The target is 4-diphosphocytidyl-2-C-methyl-D-erythritol kinase.

Target sequence: MSHEIMRLSAFAPAKVNLFLHVGGPDGEGYHPISSLMVFADVGDRVNLQPADAPAFETSGPFGDQIPAGGDNLVVRAGQAFHRRLGGPVPPYRLILEKHLPIAAGLGGGSSDAGAALKLLRDALAPALSDDDLEALAASLGADGAACLRARALIAEGRGERLSPAPRLPELNAVLVNPGAPSPTGAVYRAYDAGVHPDGAAMPPMPDHLESAEEAAAWLAFATRNDLEAPAVRLEPHIGEVLDVLRGEPESLLVRMSGSGATCFALCASDIEAEGLAERLETMRPDWWVRRCRLS

Starting minibinder sequence: MKRKLDLESLIKQFQILPKILEFMIEKGVSKEELEDQIDNYFDEMEELAKESGNPEALKEIKYQRKEFKKLLDEVFK

Co-folded model of the target and the binder:
């Protein structure tokens, strides 16, 4: 096919915060964090195709929820990439298949942007390194570099200071989103109304974790998501998801990801995660439920 | 609905927990902080056992809480 070298696709994994420690706002209003981020084998997909004129299109179950003409990290990634190159740009079409719920605490927008940057690099500037792309991704938002790297990592600072994660066992999980909004800014404002003596301090970090049970125990005992309680106060549907998941025997650890509204349950095995997900899909067809592996 | 508790699952969790506590002590976590974390963990477990109406699980949870606090007292002696 004459266009095969221009027709490219990239997977954009969901990001999950296994823990999220948050400090008080700095002088610019940003909150320092420390977080263990892992990436799921469920996510969005970005496609690049040749075109007669520049185009951006959306598809998938959540594609219609992306605002027309609104600020979009995939579009911004394209703009940042072209400013970096500085030369003429052949026209192309980017198609975002949106499978993740919008603004769901899963870093979907940043992951989509990272996938788009990789596609544009491969098509237009294959000499640019992954480090070059991480710098571009970082300019788009705090999660940008992490989501471009898309492997288990520790994030500190505003989310931009990255370091290696401990060696993790196979992690099986179920992701659940109740379909209710959890606006990040509102959650942080609710967080600011409380008292948080531990701030963004790193927990005691193991070098490795040998099993899902050990990982869940360490996470439960030594870590938290500081945005969970404020998010539940603002959106009780998150609390309902957490309560249902905590009542299930397969759940080793149940926690909200990021600012929500998506929650996760770590499970001991693929079979247990699959069984839990199937049961939840039957009990709550109004919920978005996905079994995944995290790495 | 609340987390379902069964005794075999509890025994597995309690078998892992000493390893996590030893690790945290090695990393310099204070006795007071560890006691707080033990209390938070076991408070949640007791609540689950009460809600599920499982007095055998509740009894085991209370026993293990005492054993882990004794362990901390011995280590920090």
């Amino acid at each position: 096919m004459s266009h095969e070298i221009m027709r490219l696709s990239a997977f954009a994994p969901a990001k999950v915060n296994l823990f999220l420690h948050v400090g008080g706002p700095d002088g610019e209003g940003y909150h320092p964090i420390s977080s263990l981020m892992v990436f799921a084998d469920v996510g969005d997909r970005v496609n690049l195709q040749p075109a007669d004129a520049p185009a951006f299109e959306t598809s998938g179950p959540f594609g219609d929820q992306i605002p027309a003409g609104g600020d979009n990290l995939v579009v911004r990634a394209g703009q940042a990439f072209h400013r970096r190159l500085g030369g003429p740009v052949p026209p192309y079409r980017l198609i975002l298949e949106k499978h993740l719920p919008i603004a769901a605490g899963l870093g979907g927008g940043s992951s989509d942007a990272g996938a788009a940057l990789k596609l544009l690099r491969d098509a237009l500037a294959p000499a640019l390194s992954d480090d070059d792309l991480e710098a571009l991704a970082a300019s788009l938002g705090a999660d940008g570099a992490a989501c471009l790297r898309a492997r288990a990592l520790i994030a500190e600072g505003r989310g931009e200071r990255l370091s290696p994660a401990p060696r993790l066992p196979e992690l099986n999980a179920v992701l659940v989103n109740p379909g209710a909004p959890s606006p990040t800014g509102a959650v942080y404002r609710a967080y600011d109304a409380g008292v948080h003596p531990d701030g963004a301090a790193m927990p005691p970090m193991p070098d490795h974790l040998e099993s899902a049970e050990e990982a869940a125990a360490w996470l439960a005992f030594a870590t938290r998501n500081d945005l969970e309680a404020p998010a539940v106060r603002l959106e009780p549907h998150i609390g309902e998801v957490l309560d249902v998941l905590r009542g299930e025997p397969e759940s080793l650890l149940v926690r909200m990801s990021g600012s929500g509204a998506t929650c996760f349950a770590l499970c001991a095995s693929d079979i247990e995660a699959e069984g839990l997900a199937e049961r939840l899909e039957t009990m709550r067809p109004d919920w978005w439920v996905r079994r995944c592996r995290l790495s | 609905m609340k987390r379902k508790l069964d005794l075999e699952s509890l025994i597995k969790q309690f078998q892992i927990l000493p390893k996590i506590l030893e690790f945290m002590i090695e990393k310099g976590v204070s006795k007071e902080e560890l006691e707080d974390q033990i209390d938070n963990y076991f408070d949640e477990m007791e609540e689950l056992a009460k809600e599920s109406g499982n007095p055998e699980a509740l009894k085991e949870i209370k026993y293990q809480r005492k054993e882990f606090k004794k362990l901390l007292d011995e280590v920090f002696k």

None of these binders has been made or tested, so every structure and binding effect is a prediction.

The interaction made by the I20M/M24W variant is predicted to lose a great deal of strength against the parent, meaning the best design so far, here the starting sequence. The two swaps, I20->M/M24->W, sit in the binder's first helix, where I20 rests against target W218 and M24 against target F221 and A222. The variant cannot be placed reliably on the target, so its contacts are unknown. Both new side chains are hydrophobic, which suggests a problem of shape: methionine is more flexible than isoleucine, and tryptophan needs much more room than methionine. Either swap could be responsible, and neither is kept.

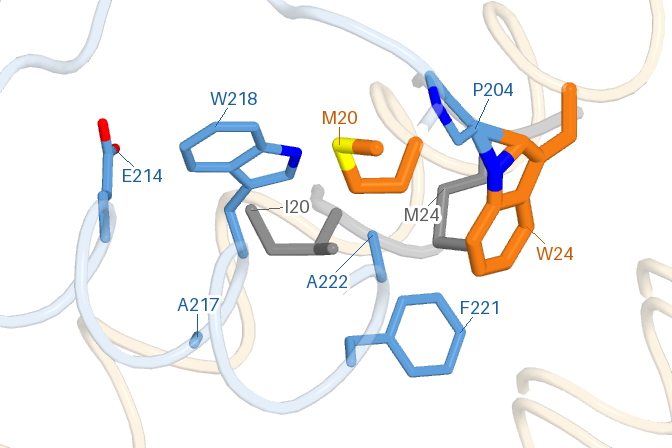
Binder swaps I20->M/M24->W, with old side chains in gray, new ones in orange, and target residues including W218, F221 and A222 in blue. In every panel, a dashed line is a polar contact in that particular model; the text follows the consensus of the predictions, so the two can differ.

Following K4->H, the binder is expected to hold the target about as strongly as before. K4 lies in the loop ahead of the first helix and makes a backbone-to-backbone hydrogen bond with target G247. Histidine makes the same bond, and since that contact needs no side-chain atoms, the tolerance is plausible. The parent keeps K4.

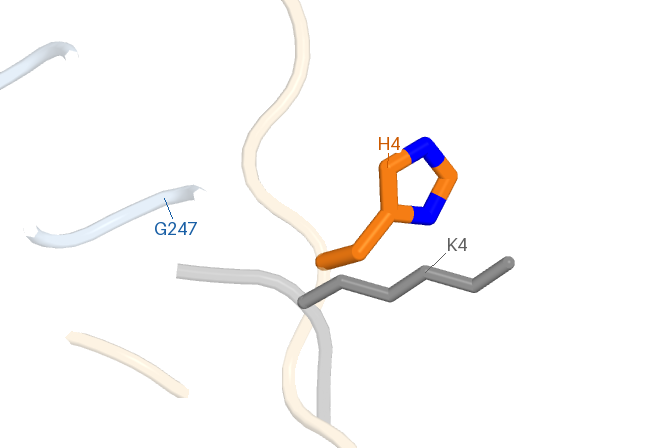
Binder swap K4->H beside target G247.

Computationally, the binder carrying Q37->E binds less favorably than the parent. Q37, in the second helix, lies against target F221, whereas the variant finds no dependable binding position. Glutamate has nearly the shape of glutamine, but it carries a negative charge and cannot donate a hydrogen bond from its side chain. A charge partly shielded from water by an aromatic ring is probably costly. The swap is dropped.

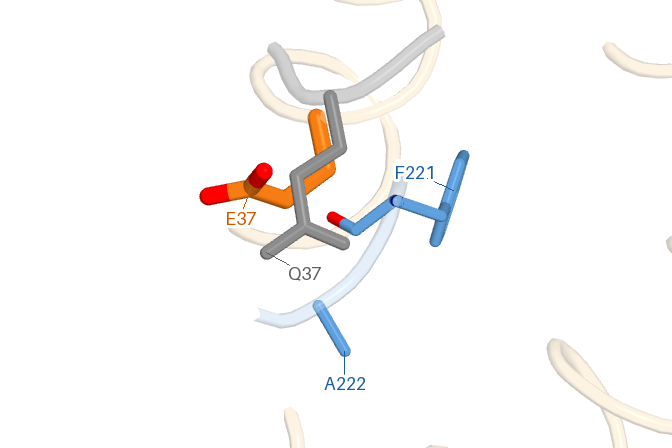
Binder swap Q37->E with target F221 and A222.

K2->F/K19->M against the parent ends with the advantage in predicted binding going to the parent. Binder K2, in the opening loop, only grazes target G247, while K19 in the first helix lies against target E214 and forms a salt bridge with it. The variant's placement is uncertain. Methionine cannot pair with a negative charge, so losing the bridge is a reasonable suspect, though the new phenylalanine may contribute too. Both lysines stay.

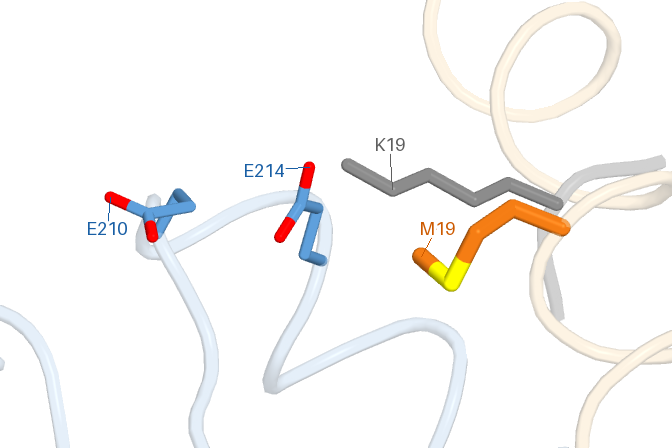
Binder swap K19->M with target E210 and E214.

L17->R pushes predicted binding sharply downward. In the parent, L17 reaches from the first helix to target F221, a ring also surrounded by binder L21, M24, Q37, I38 and Y41. No trustworthy complex emerges with arginine. The likely reason is that a long, charged side chain disrupts this largely nonpolar enclosure, where leucine can be buried cheaply. L17 is retained.

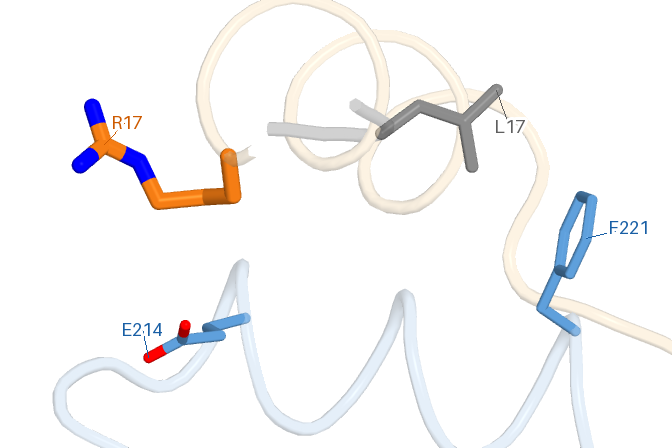
Binder swap L17->R, with the variant laid onto the parent's pose, beside target E214 and F221.

The R3->Y variant is predicted to bind the target about as well as the parent. R3 in the binder's opening loop touches target G247, and tyrosine keeps that contact while also reaching target D243. The wider contact brings no clear benefit, perhaps because a residue so near the chain's end is mobile and exposed. The parent is unchanged.

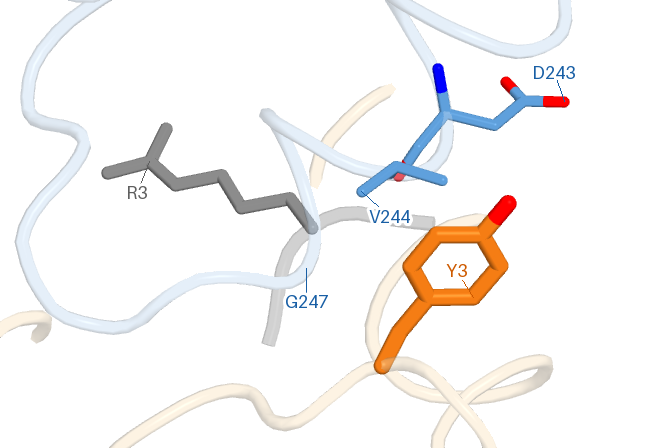
Binder swap R3->Y, with the parent laid onto the variant's pose, beside target D243, V244 and G247.

The modelled interaction of the I16->R/K19->R variant loses strength against the parent. Both positions face an acidic stretch of target helix, with binder I16 against E213 and E214, and K19 bridging to E214. More positive charge might seem to suit that surface, yet the variant has no well-defined binding position. Isoleucine may fit the nonpolar stems of the glutamates better, or arginine may be a poor substitute for the lysine. The pair cannot separate these explanations, and it is set aside.

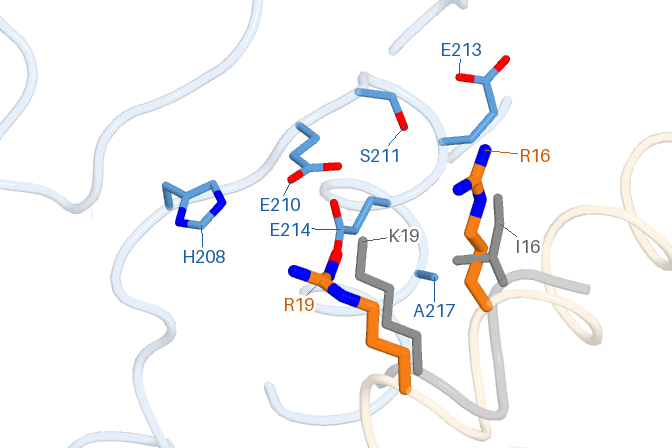
Binder swaps I16->R/K19->R with target residues including E213, E214 and A217.

Following M24->F, the binder is predicted to bind much more strongly. Phenylalanine keeps methionine's contacts with target F221 and A222 and adds target P204, so it spans a helix and a loop of the target. Elsewhere, binder I16 gains contact with target A217, and binder L34 with target F221. A flat, rigid ring suits packing against proline and another aromatic ring, and it probably fills this space more fully. The earlier tryptophan variant hints at a size limit, although it also carried I20->M. The M24->F variant becomes the parent.

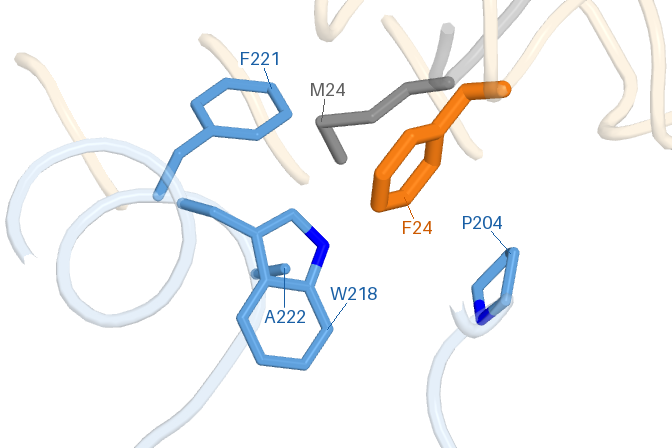
Binder swap M24->F among target P204, W218, F221 and A222.

In the computation, the binder carrying F24->Y/Y41->F compares unfavorably with this new parent. Y24 keeps the ring's contacts, adds packing against target W218, and forms hydrogen bonds to W218 and the backbone of target P204. In the second helix, F41 touches target A220 and F221 just as Y41 does. However, binder K27 loses its contact with P204, and binder L34 its contact with F221. The new hydrogen bonds may not repay the cost of burying a hydroxyl and shifting its neighbors, or the hydroxyl removed from position 41 may matter. Neither swap is carried forward.

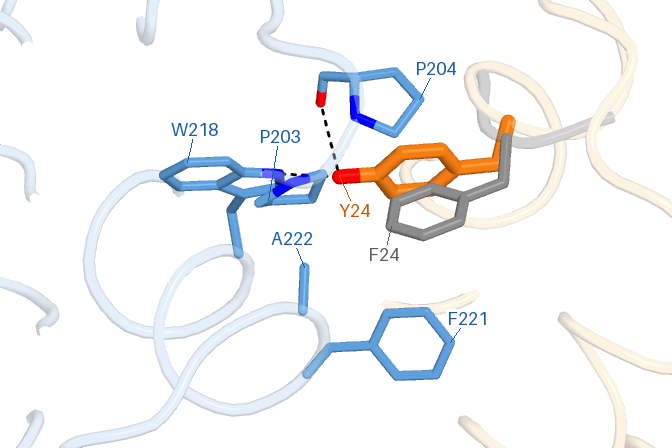
Binder swap F24->Y with target residues including P204, W218 and F221.

Setting F23->T/L48->P against the parent gives the parent a large advantage in predicted binding. Binder F23 lies along the target loop of P204, M205 and P206, while the smaller threonine reaches only P206. Binder L48 just brushes target R246, and proline there makes no lasting contact. Binder K19 gains packing against target E214, which does not compensate. Both swaps could do harm, since one uncovers the target loop and the other puts a helix-breaking residue into the binder's second helix. Both are discarded.

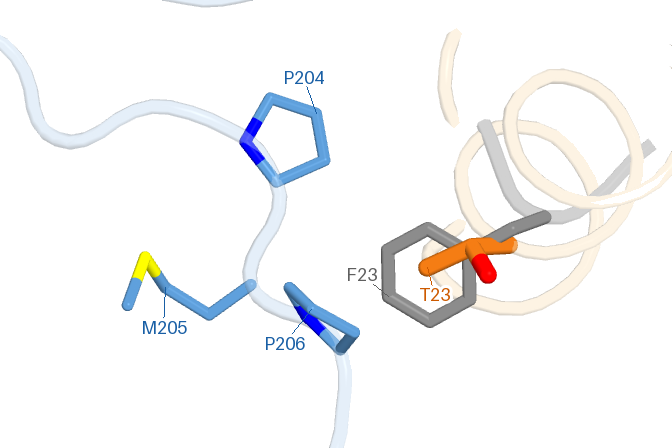
Binder swap F23->T beside target P204, M205 and P206.

On its own, K19->R pushes predicted binding downward. Lysine and arginine both form the salt bridge with target E214, so the contacts do not explain the loss. Arginine's broader charged group may fit less comfortably, which would also be consistent with the earlier I16->R/K19->R result. The parent keeps lysine.

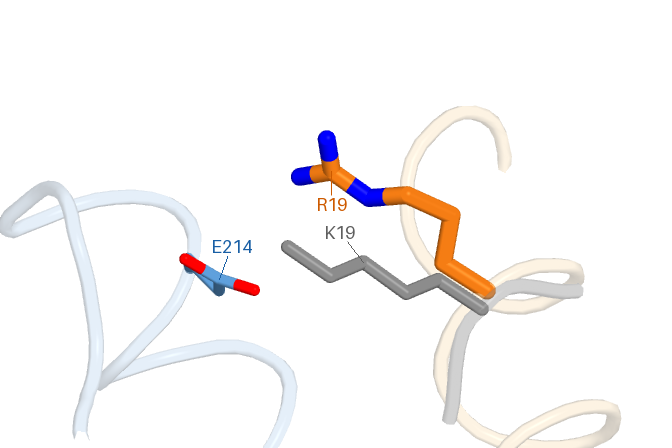
Binder swap K19->R beside target E214.

The Q37->N variant is expected to bind far less avidly than the parent. In the current parent, Q37 both lies against target F221 and hydrogen-bonds to its backbone. Asparagine, one carbon shorter, still touches F221 but loses the bond. Other contacts shift as well: binder I20 leaves target A217 and F221, and binder L34 leaves F221. In exchange, binder Q13 bonds to the backbone of target L252, while binder F24 and V29 meet target W218 and P204, respectively. Together with Q37->E, this suggests that the position needs both glutamine's reach and its neutral amide. Q37 stays.

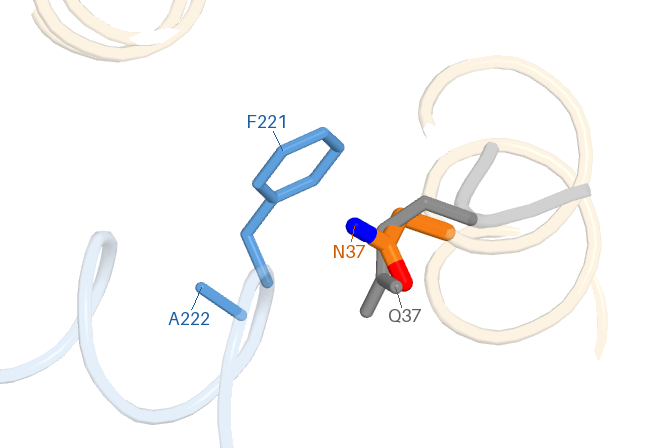
Binder swap Q37->N with target F221 and A222.

The predicted interaction of the K27->H variant is much weaker than the parent's. Lysine and histidine at this first-helix position both rest on target P204. Binder L34 loses contact with target F221, while binder R3 gains contact with target R246. These changes do not readily account for so large a drop, though a short, rigid ring may sit against the proline less easily than a flexible chain. The swap is not kept.

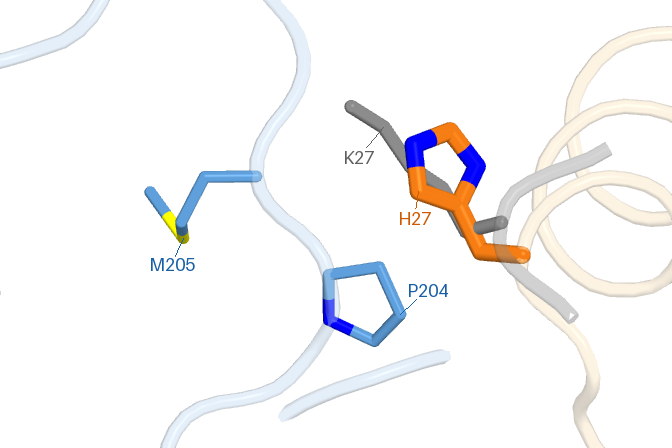
Binder swap K27->H beside target P204 and M205.

Following L21->V/K27->Q, the modelled binder holds the target more strongly. Binder L21 lies against target F221, whereas the smaller valine only skims it, and Q27 preserves lysine's contact with target P204. No new contact explains the gain. Valine may ease crowding around F221, or glutamine may offer the proline a flexible neighbor without a charge. Neither swap is tested alone, so the credit belongs to the pair, and both join M24->F in the parent.

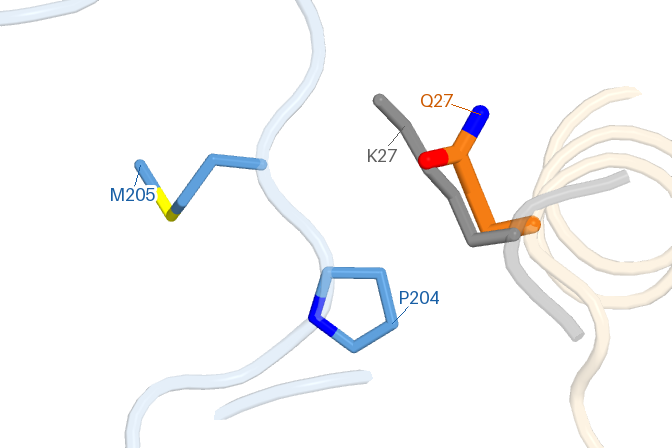
Binder swap K27->Q beside target P204 and M205.

I38->Y pushes computed binding steeply downward. I38 presses on target F221 from the binder's second helix, but tyrosine, despite its size, hardly meets that ring. The larger, more polar side chain probably cannot occupy the compact space that isoleucine fills. The parent keeps I38.

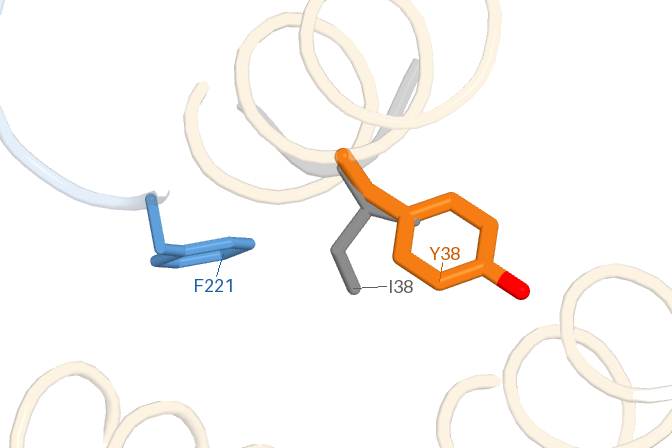
Binder swap I38->Y beside target F221.

The best design overall carries L21->V/M24->F/K27->Q. It is predicted to bind far better than the starting design, and its interface is modelled with confidence.

Final sequence: MKRKLDLESLIKQFQILPKIVEFFIEQGVSKEELEDQIDNYFDEMEELAKESGNPEALKEIKYQRKEFKKLLDEVFK

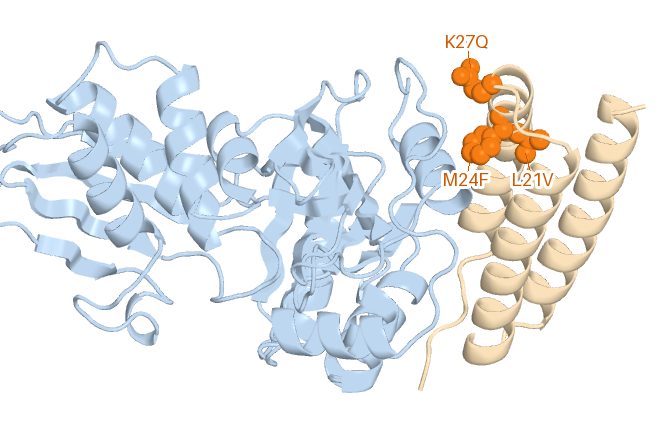
The whole final complex, with the target in pale blue, the binder in pale orange, and side chains that differ from the start as orange spheres.

The predictions favor a binder that encloses target F221 with closely fitted, mostly nonpolar side chains and also covers the target loop from P204 to P206. Binder L17, I20, F24, I38 and Y41 provide the enclosure, with F23 along the loop. Phenylalanine at 24, which touches both regions, is the only improvement traced to a single swap. Around this core, the predictions prefer glutamine at 37 to reach the backbone of target F221, lysine at 19 to pair with target E214, and valine at 21 together with glutamine at 27. Binder positions 3 and 4 tolerate the swaps tried without gaining from them.

The predictions argue against charge beside target F221 at binder positions 17 and 37, a shorter amide at 37, tyrosine at 38, histidine at 27 and arginine at 19. Replacing I16 or I20, shrinking F23, enlarging F24 and putting proline in the second helix are also suspect, although that evidence comes only from paired swaps. Added bulk or extra hydrogen bonds do not reliably improve predicted binding here, and the fit around target F221 and P204 appears to matter more.